A tryptophan on a helix, with acidic side chains and tyrosines nearby, marks the binding site on this target, a RyR domain-containing protein from Bacteroidales. The binder is an antibody Fv. All structures and binding outcomes here are computed, not measured.

Target sequence: MKNIDLSKLMLPLELEELKELMAEEVHDTWAASRISEGWRYGTERNDQFKTHPCLVSYNELPEYEKEYDRRTALNTLRLIMDCGFEIKKIR

Starting design: VH: EVQLVESGGGLVQPGGSLRLSCAASGFTFEDDFLNWVRQAPGKGLEWVANIVSWDDTIYYVDSVRGRFTISRDNAKNSLYLQMNSLRAEDTAVYYCARINLPSKYDDGPHSFYWGQGTLVTVSS VL: DIQMTQSPSTLSASVGDRVTITCRASQSISSYVAWYQQKPRKAPKLLIYKASTLESGVPSRFSGSGSGTEFTLTISSLQPDDFATYYCQQYWDFPLTFGGGTKVEIK

The predicted pose of the binder on its target:
């Protein structure tokens, strides 16, 4: 477990854009898994009927839900860099 | 046990500045939405600003944008509100709040913890 | 911004009465509503989240219902400890917004 708080490091604009794309992929992966198990959209979570309010597109999520996806993406990016990798946009 | 303790309130003249602090205990800033909420005398609740503990994602209510700055110090387990260019309408009790909402990944209990508030009075 | 219209603003009731407070959101917010109780000179206390889920330690006489745009907090049999001001709050989007409050007073 890392002990260094990298939250003070500003991400370059290119990595901020990547973080958002990764956050959308985190959500889409979760949604696809739920859908494959028979879940569908509903205004309330209901395990009996397999409905969930977050089975919408990423852009339609409440901002609080997006923040959790962004956290996952950010922690992954920070781990990559903490392990000594650089991330460069080539295209 | 989770505790949030605000300090730094007081009397200040219009145009002045004041810095509020919130000391947290019972949890470490890691996975938190950290908020300032205010309540003017005899009025309802108004959310002022938030910062997440894992990033610098910050939102302000329009009435304080450009004048107030929310910040955190994870090493000191503390949240701050720097208030500049204070106006009479900023007079309120200011609460520090941890508002961790349910997510699609965590359907269990969430936490809504509030401090006791600190009074800010902006008056000539 | 999502507006939360809360009614009534003041409510007079007696111990034992059934009390109902309503909030309407200016747009659909699914079930992303919390309800708070606030007593003078104290911070708000969470009662209900996700529109209908009772917070731990809150008496069962409190209940919440609704989804979409219409939400209700009900106290099935008012007790002396329940005379307070109640607020709804949406947490669908920023800024977080509150209803104007309902003061429940002794009749």
């Amino acid at each position: 477990m890392k002990n260094i708080d990298l939250s003070k490091l500003m991400l370059p604009l290119e990595l901020e854009e990547l973080k958002e794309l990764m956050a959308e992929e985190v959500h889409d992966t979760w949604a696809a898994s739920r859908i494959s198990e028979g879940w569908r959209y509903g205004t309330e979570r209901n395990d009996q009927f397999k409905t969930h309010p977050c089975l919408v597109s990423y852009n339609e999520l409440p901002e609080y839900e997006k923040e959790y996806d962004r956290r996952t993406a950010l922690n992954t990016l920070r781990l990559i860099m903490d392990c000594g990798f650089e991330i460069k946009k080539i295209r | 046990e989770v505790q949030l303790v605000e300090s730094g309130g007081g009397l200040v003249q219009p145009g002045g500045s004041l810095r509020l602090s919130c000391a947290a205990s019972g949890f470490t800033f890691e996975d938190d939405f950290l908020n300032w909420v205010r309540q003017a005398p005899g009025k309802g609740l108004e959310w002022v600003a938030n910062i997440v503990s894992w990033d610098d994602t910050i939102y302000y209510v329009d009435s304080v944008r450009g004048r107030f700055t929310i910040s955190r110090d994870n090493a000191k387990n503390s949240l701050y509100l720097q208030m500049n260019s204070l106006r009479a309408e900023d007079t309120a009790v200011y609460y520090c709040a941890r508002i961790n909402l349910p997510s699609k990944y965590d359907d269990g209990p969430h936490s809504f913890y509030w401090g006791q508030g600190t009074l800010v009075t902006v008056s000539s | 911004d999502i507006q939360m219209t809360q009614s009534p603003s003041t409510l007079s009731a007696s111990v034992g009465d059934r009390v109902t407070i309503t909030c309407r959101a200016s747009q659909s917010i699914s079930s992303y509503v919390a309800w708070y109780q606030q007593k003078p000179r104290k911070a708000p206390k969470l009662l209900i989240y996700k529109a209908s889920t009772l917070e731990s330690g809150v008496p069962s006489r409190f209940s919440g219902s609704g989804s979409g745009t219409e939400f209700t907090l009900t106290i099935s049999s008012l007790q002396p400890d329940d005379f307070a001001t109640y607020y709804c709050q949406q947490y669908w989007d920023f800024p977080l917004t509150f209803g104007g409050g309902t003061k429940v007073e002794i009749k």

Numbering runs sequentially along each chain, not by an antibody scheme.

Does heavy-chain W54L with light-chain S31I+D93S affect binding?

Prediction: It seems to, as modelled binding weakens greatly. In the starting design, heavy-chain Trp54 in CDR-H2 lies against target Glu67 and Arg71, light-chain Ser31 hydrogen-bonds to target Glu44, and light-chain Asp93 sits near the like-charged target Glu63. The variant cannot be placed reliably, so its contacts offer no explanation.

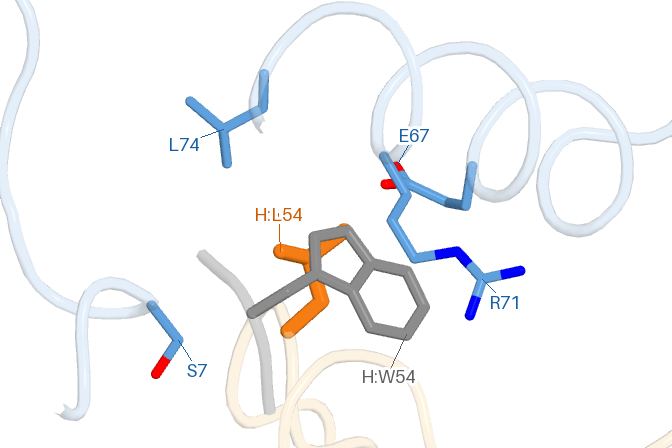
Heavy-chain W54L, with the old side chain gray, the new one orange, and target residues including Glu67, Arg71 and Leu74 blue. Here and below, any dashes link polar atoms that lie close in one sampled model; the text goes by what most predictions agree on, which may be fewer bonds.

Does heavy-chain F33W+D55N+I99L make the antibody bind better?

Prediction: No, computed binding stays about the same. In CDR-H1, Trp33 keeps phenylalanine's packing against target Tyr64 and Glu67 and now hydrogen-bonds to target Tyr68. Neutral heavy-chain Asn55 gives up salt bridges to target Lys19 and Arg78, while position 99 makes no lasting contact either way. Gains and losses may cancel, and the starting design stays.

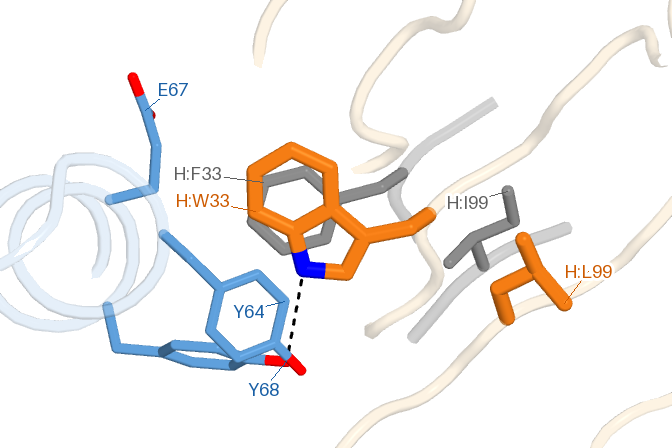
Heavy-chain F33W+I99L with target Tyr64, Glu67 and Tyr68.

If heavy-chain Y105H and light-chain Y32F+F94L were the only differences from the best design so far, would binding remain the same?

Prediction: No, it is expected to decrease. Heavy-chain Tyr105 in CDR-H3 rests on target Trp30 and hydrogen-bonds to target Asp69, which a shorter histidine may not reach. The original light-chain rings cover target Pro62, Glu63 and Tyr64. Without a dependable pose for the variant, the cause stays open.

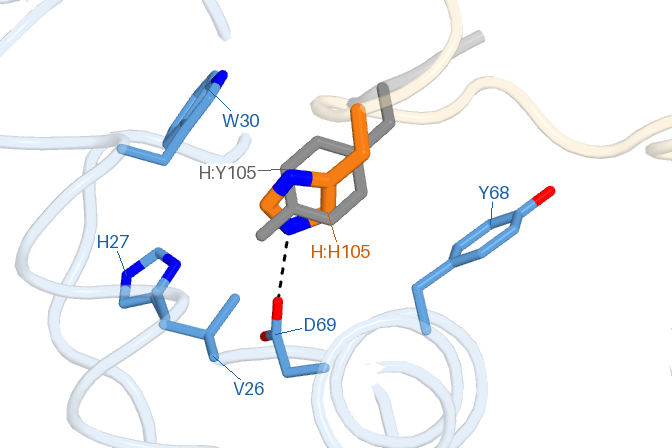
Heavy-chain Y105H with target Trp30, Tyr68 and Asp69.

Does heavy-chain W54I with light-chain S31I+D93S change how the antibody binds?

Prediction: It seems to, as computed binding falls sharply. Isoleucine, like leucine, lacks the broad ring that heavy-chain Trp54 lays against target Glu67 and Arg71. However, the light-chain replacements are those of the first variant, and the pose is again uncertain, so position 54 cannot be singled out.

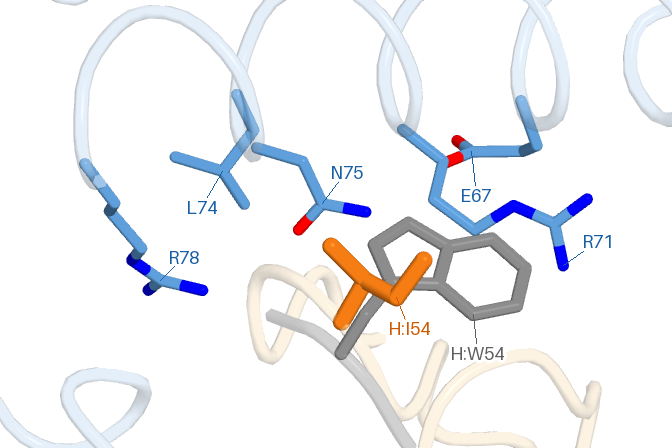
Heavy-chain W54I laid onto the earlier design's pose, with target Glu67, Arg71 and Arg78.

Is binding improved by heavy-chain F33Y with light-chain S31M+F94P?

Prediction: No, the modelled variant binds worse. Heavy-chain Tyr33 gains a hydrogen bond to the backbone of target Tyr64 but loses packing against Glu67 and Tyr68. Light-chain Met31 trades the hydrogen bond to target Glu44 for packing, and light-chain Pro94 no longer reaches target Tyr64. Thinner coverage of the target's tyrosines may explain the loss.

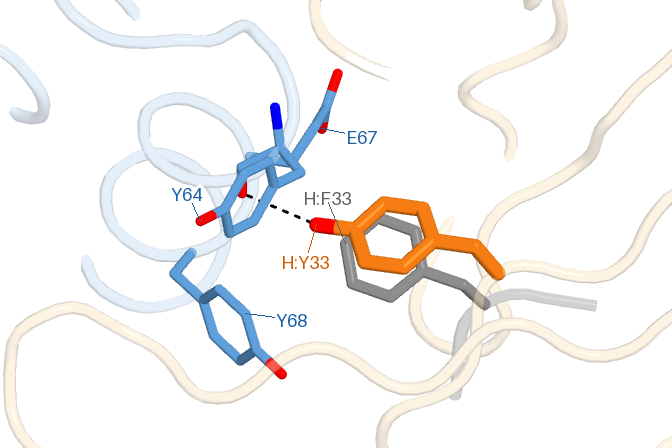
Heavy-chain F33Y with target Tyr64, Glu67 and Tyr68.

With only heavy-chain N35S+D55I and light-chain Y91V changed, would binding remain the same?

Prediction: Yes, it is expected to stay about level. Heavy-chain Ile55 still touches target Leu74 but cannot form aspartate's salt bridges, again suggesting that they contribute little. Before and after, heavy-chain position 35 has no stable contact and light-chain position 91 only grazes target Tyr64. Nothing is carried forward.

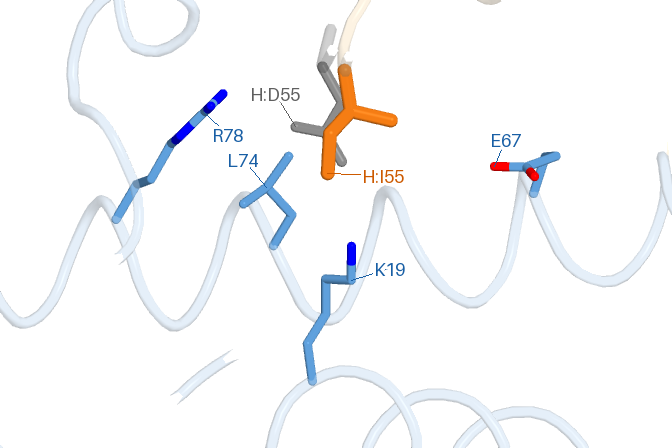
Heavy-chain D55I with target Lys19, Glu67, Leu74 and Arg78.

Does light-chain S31L+Y32F+Y91Q affect binding?

Prediction: It does not appear to in the model. In CDR-L1, Leu31 exchanges the hydrogen bond to target Glu44 for packing against Thr43. Light-chain Phe32 keeps target Pro62 and adds Tyr64, so the hydroxyl it lacks seems dispensable, while light-chain Gln91 remains marginal. The starting design is still the best design so far.

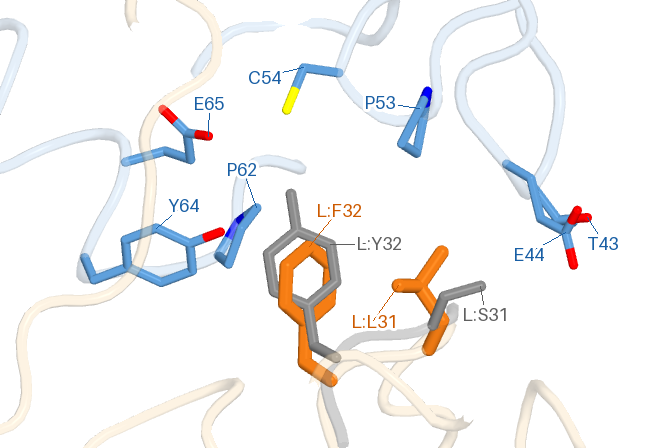
Light-chain S31L+Y32F with target Thr43, Glu44, Pro62 and Tyr64.

Does light-chain S30D+Y91M+W92Y make the antibody bind better?

Prediction: Yes, computed binding goes up. Light-chain Ser30 hydrogen-bonds to the backbone of target Thr43, whereas aspartate bonds to target Tyr41 and packs against Tyr41, Thr43 and Pro53. In CDR-L3, Tyr92 keeps tryptophan's contact with target Pro62 and adds hydrogen bonds to the target backbone at Glu60 and Glu63. Light-chain Met91 stays peripheral. The new polar contacts plausibly anchor the light chain, though none is tested alone. All three replacements are carried forward.

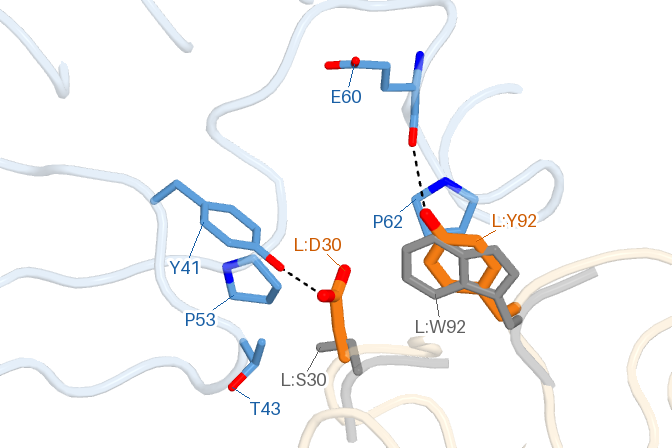
Light-chain S30D+W92Y with target Tyr41, Thr43, Pro53, Glu60 and Pro62.

If heavy-chain T28I+H110D and light-chain S31I were the only differences from the best design so far, would binding remain the same?

Prediction: No, it is expected to increase. Light-chain Ser31, by now hydrogen-bonded to the backbone of target Thr43, becomes an isoleucine nestled against Thr43 and Pro53, whose nonpolar surfaces may suit it. Elsewhere, heavy-chain Lys104 regains a salt bridge to target Glu65. Neither replaced heavy-chain position holds a steady contact, although indirect effects are possible. All three replacements are kept.

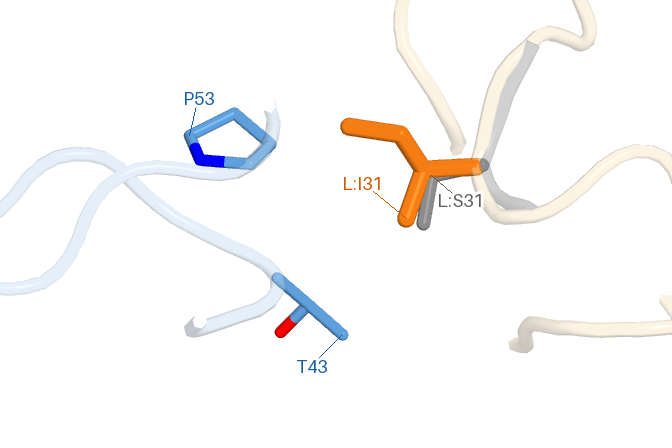
Light-chain S31I, with the old binder laid onto the new pose, beside target Thr43 and Pro53.

Does heavy-chain D55S+T57K with light-chain M91Y alter binding?

Prediction: It seems to, as modelled binding becomes far weaker. Heavy-chain Asp55 and Thr57 both sit by target Glu67, so removing a negative charge and adding a positive one looks helpful on paper. The long lysine may fit poorly, or light-chain Tyr91 may no longer suit its altered loop. No trustworthy pose is available to decide.

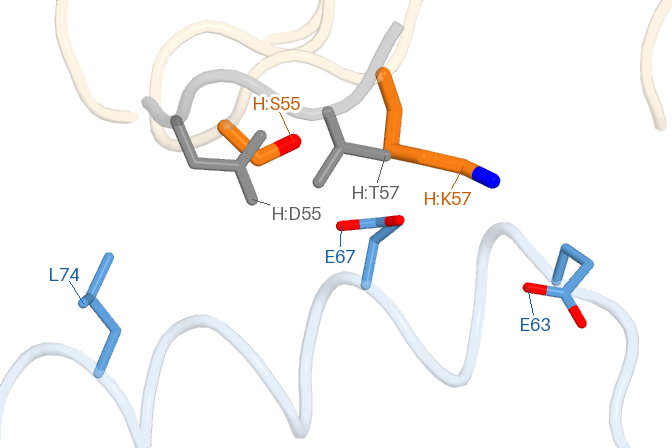
Heavy-chain D55S+T57K with target Glu63, Glu67 and Leu74.

Does heavy-chain K104H with light-chain Y32F+F94H strengthen binding?

Prediction: No, computed binding is far worse. Heavy-chain Lys104 in CDR-H3 lies against target His27, Trp30 and Cys54 and forms salt bridges with target Glu65 and Asp69. Histidine, shorter and mostly neutral, probably cannot do both jobs. The variant has no reliable pose, however, and replacing light-chain Phe94 beside target Glu63 may also matter.

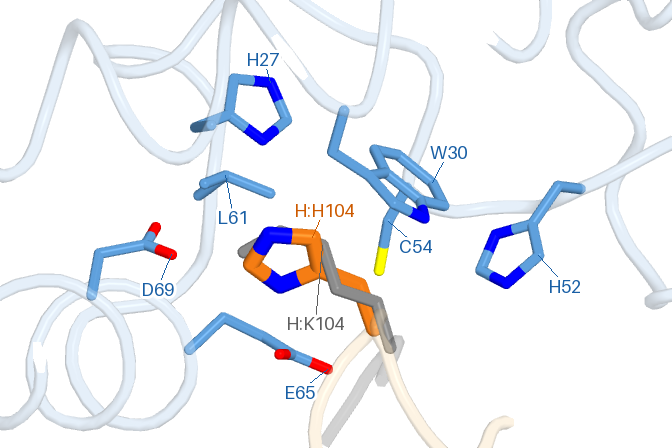
Heavy-chain K104H with target His27, Trp30, Glu65 and Asp69.

Would binding remain the same with only heavy-chain D31N+Y105H and light-chain D30E changed?

Prediction: No, it is expected to drop steeply. Heavy-chain Asn31 reduces the salt bridge with target Arg71 to a hydrogen bond. Heavy-chain His105 still meets target Trp30 but loses Asp69. The longer light-chain Glu30 loses the bond to target Tyr41 and merely brushes Pro53 and Glu60. Each replacement erodes a polar contact, so all may contribute.

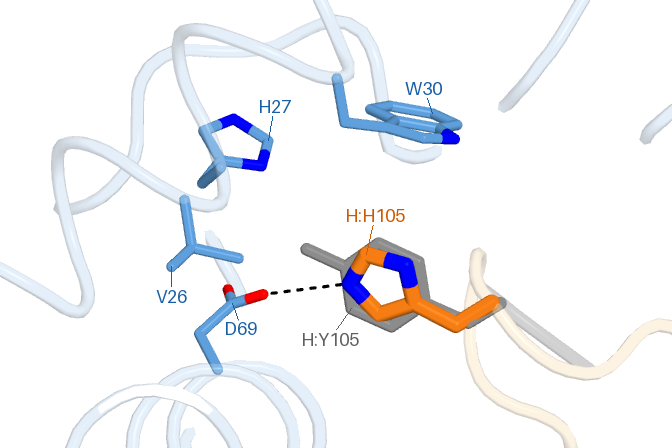
Heavy-chain Y105H with target Val26, His27, Trp30 and Asp69.

Does heavy-chain F33H+W54L with light-chain D30S affect binding?

Prediction: It seems to, as modelled binding weakens greatly. Heavy-chain Phe33 and Trp54 together cover target Tyr64, Glu67, Tyr68 and Arg71, and light-chain Asp30 bonds to target Tyr41. Shrinking both aromatic side chains while removing the aspartate may cost too much at once, but the new pose is too uncertain to confirm this.

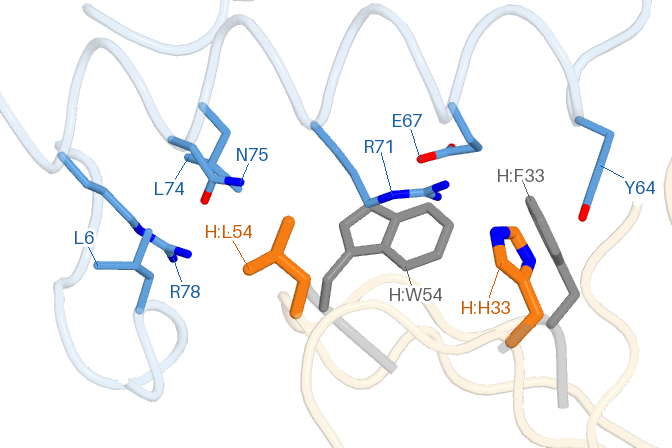
Heavy-chain F33H+W54L with target Tyr64, Glu67 and Arg71.

Does heavy-chain W54L+S103P+D107N make the antibody bind better?

Prediction: No, computed binding stays about the same. Heavy-chain Leu54 keeps tryptophan's contacts with target Glu67, Tyr68 and Arg71, so the ring seems unnecessary in this setting. Heavy-chain Pro103, like serine, rests on target Tyr68, and heavy-chain Asn107 touches target Arg45 without the former salt bridge. The replacements are not kept.

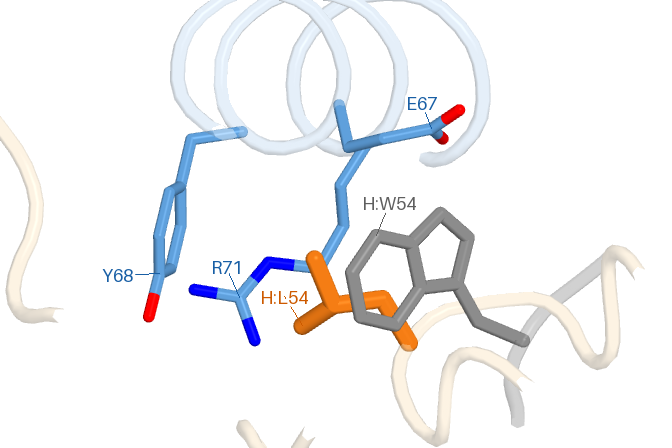
Heavy-chain W54L with target Glu67, Tyr68 and Arg71.

If heavy-chain D55L+Y59N+Y105W were the only change to the best design so far, would binding remain the same?

Prediction: No, it is expected to decrease. Heavy-chain Asn59 loses tyrosine's hydrogen bond to target Glu67. Heavy-chain Leu55 removes a like charge near that glutamate but makes only glancing contact. Heavy-chain Trp105 retains both the packing against target Trp30 and the bond to Asp69, making position 59 a plausible, though unproven, cause.

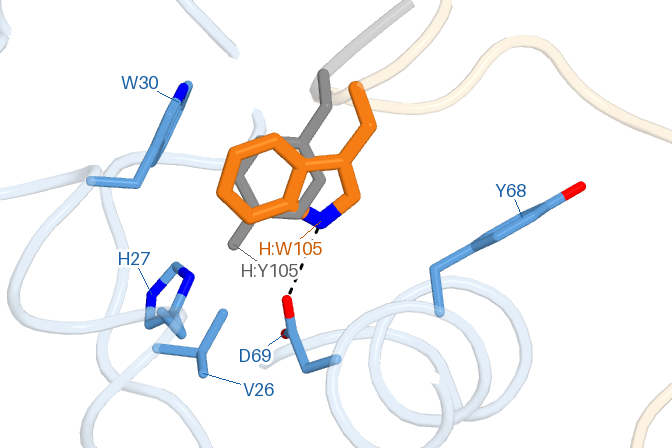
Heavy-chain Y105W with target Val26, Trp30 and Asp69.

The best design overall carries heavy-chain T28I+H110D and light-chain S30D+S31I+Y91M+W92Y. It is predicted to bind far better than the starting design, with moderate confidence in the modelled interface.

Final design: VH: EVQLVESGGGLVQPGGSLRLSCAASGFIFEDDFLNWVRQAPGKGLEWVANIVSWDDTIYYVDSVRGRFTISRDNAKNSLYLQMNSLRAEDTAVYYCARINLPSKYDDGPDSFYWGQGTLVTVSS VL: DIQMTQSPSTLSASVGDRVTITCRASQSIDIYVAWYQQKPRKAPKLLIYKASTLESGVPSRFSGSGSGTEFTLTISSLQPDDFATYYCQQMYDFPLTFGGGTKVEIK

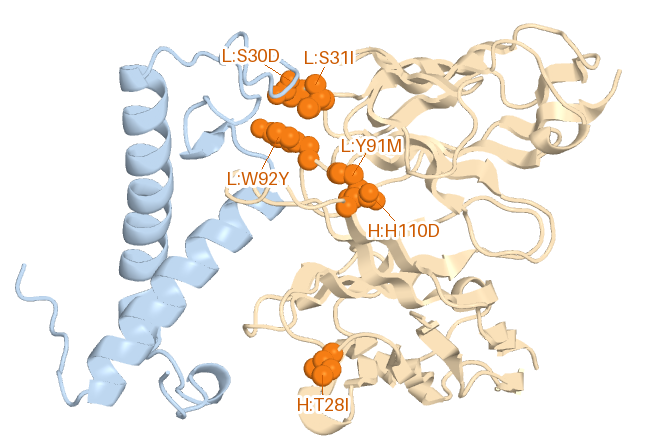
The whole final complex, with the target pale blue, the binder pale orange, and side chains that differ from the start as orange spheres.

The predictions favor a long, positive side chain at heavy-chain position 104, running past target Trp30 to Glu65 and Asp69, and beside it an aromatic hydrogen-bond donor, Tyr105. Along the target helix from Tyr64 to Arg71, they favor nonpolar bulk at heavy-chain positions 33 and 54, heavy-chain Tyr59 bonding to target Glu67, and heavy-chain Asp31 pairing with target Arg71. In the light chain, the predicted gains come with Asp30, Ile31 and Tyr92, which offer the target's loops a short acid, a nonpolar surface and a hydrogen-bonding ring.

Heavy-chain position 55 and light-chain position 91 appear tolerant in some combinations. The predictions disfavor variants that put histidine at heavy-chain position 104 or 105, replace light-chain Phe94, or include heavy-chain T57K or light-chain D93S or D30E. Because replacements always come in groups, each of these preferences remains an inference.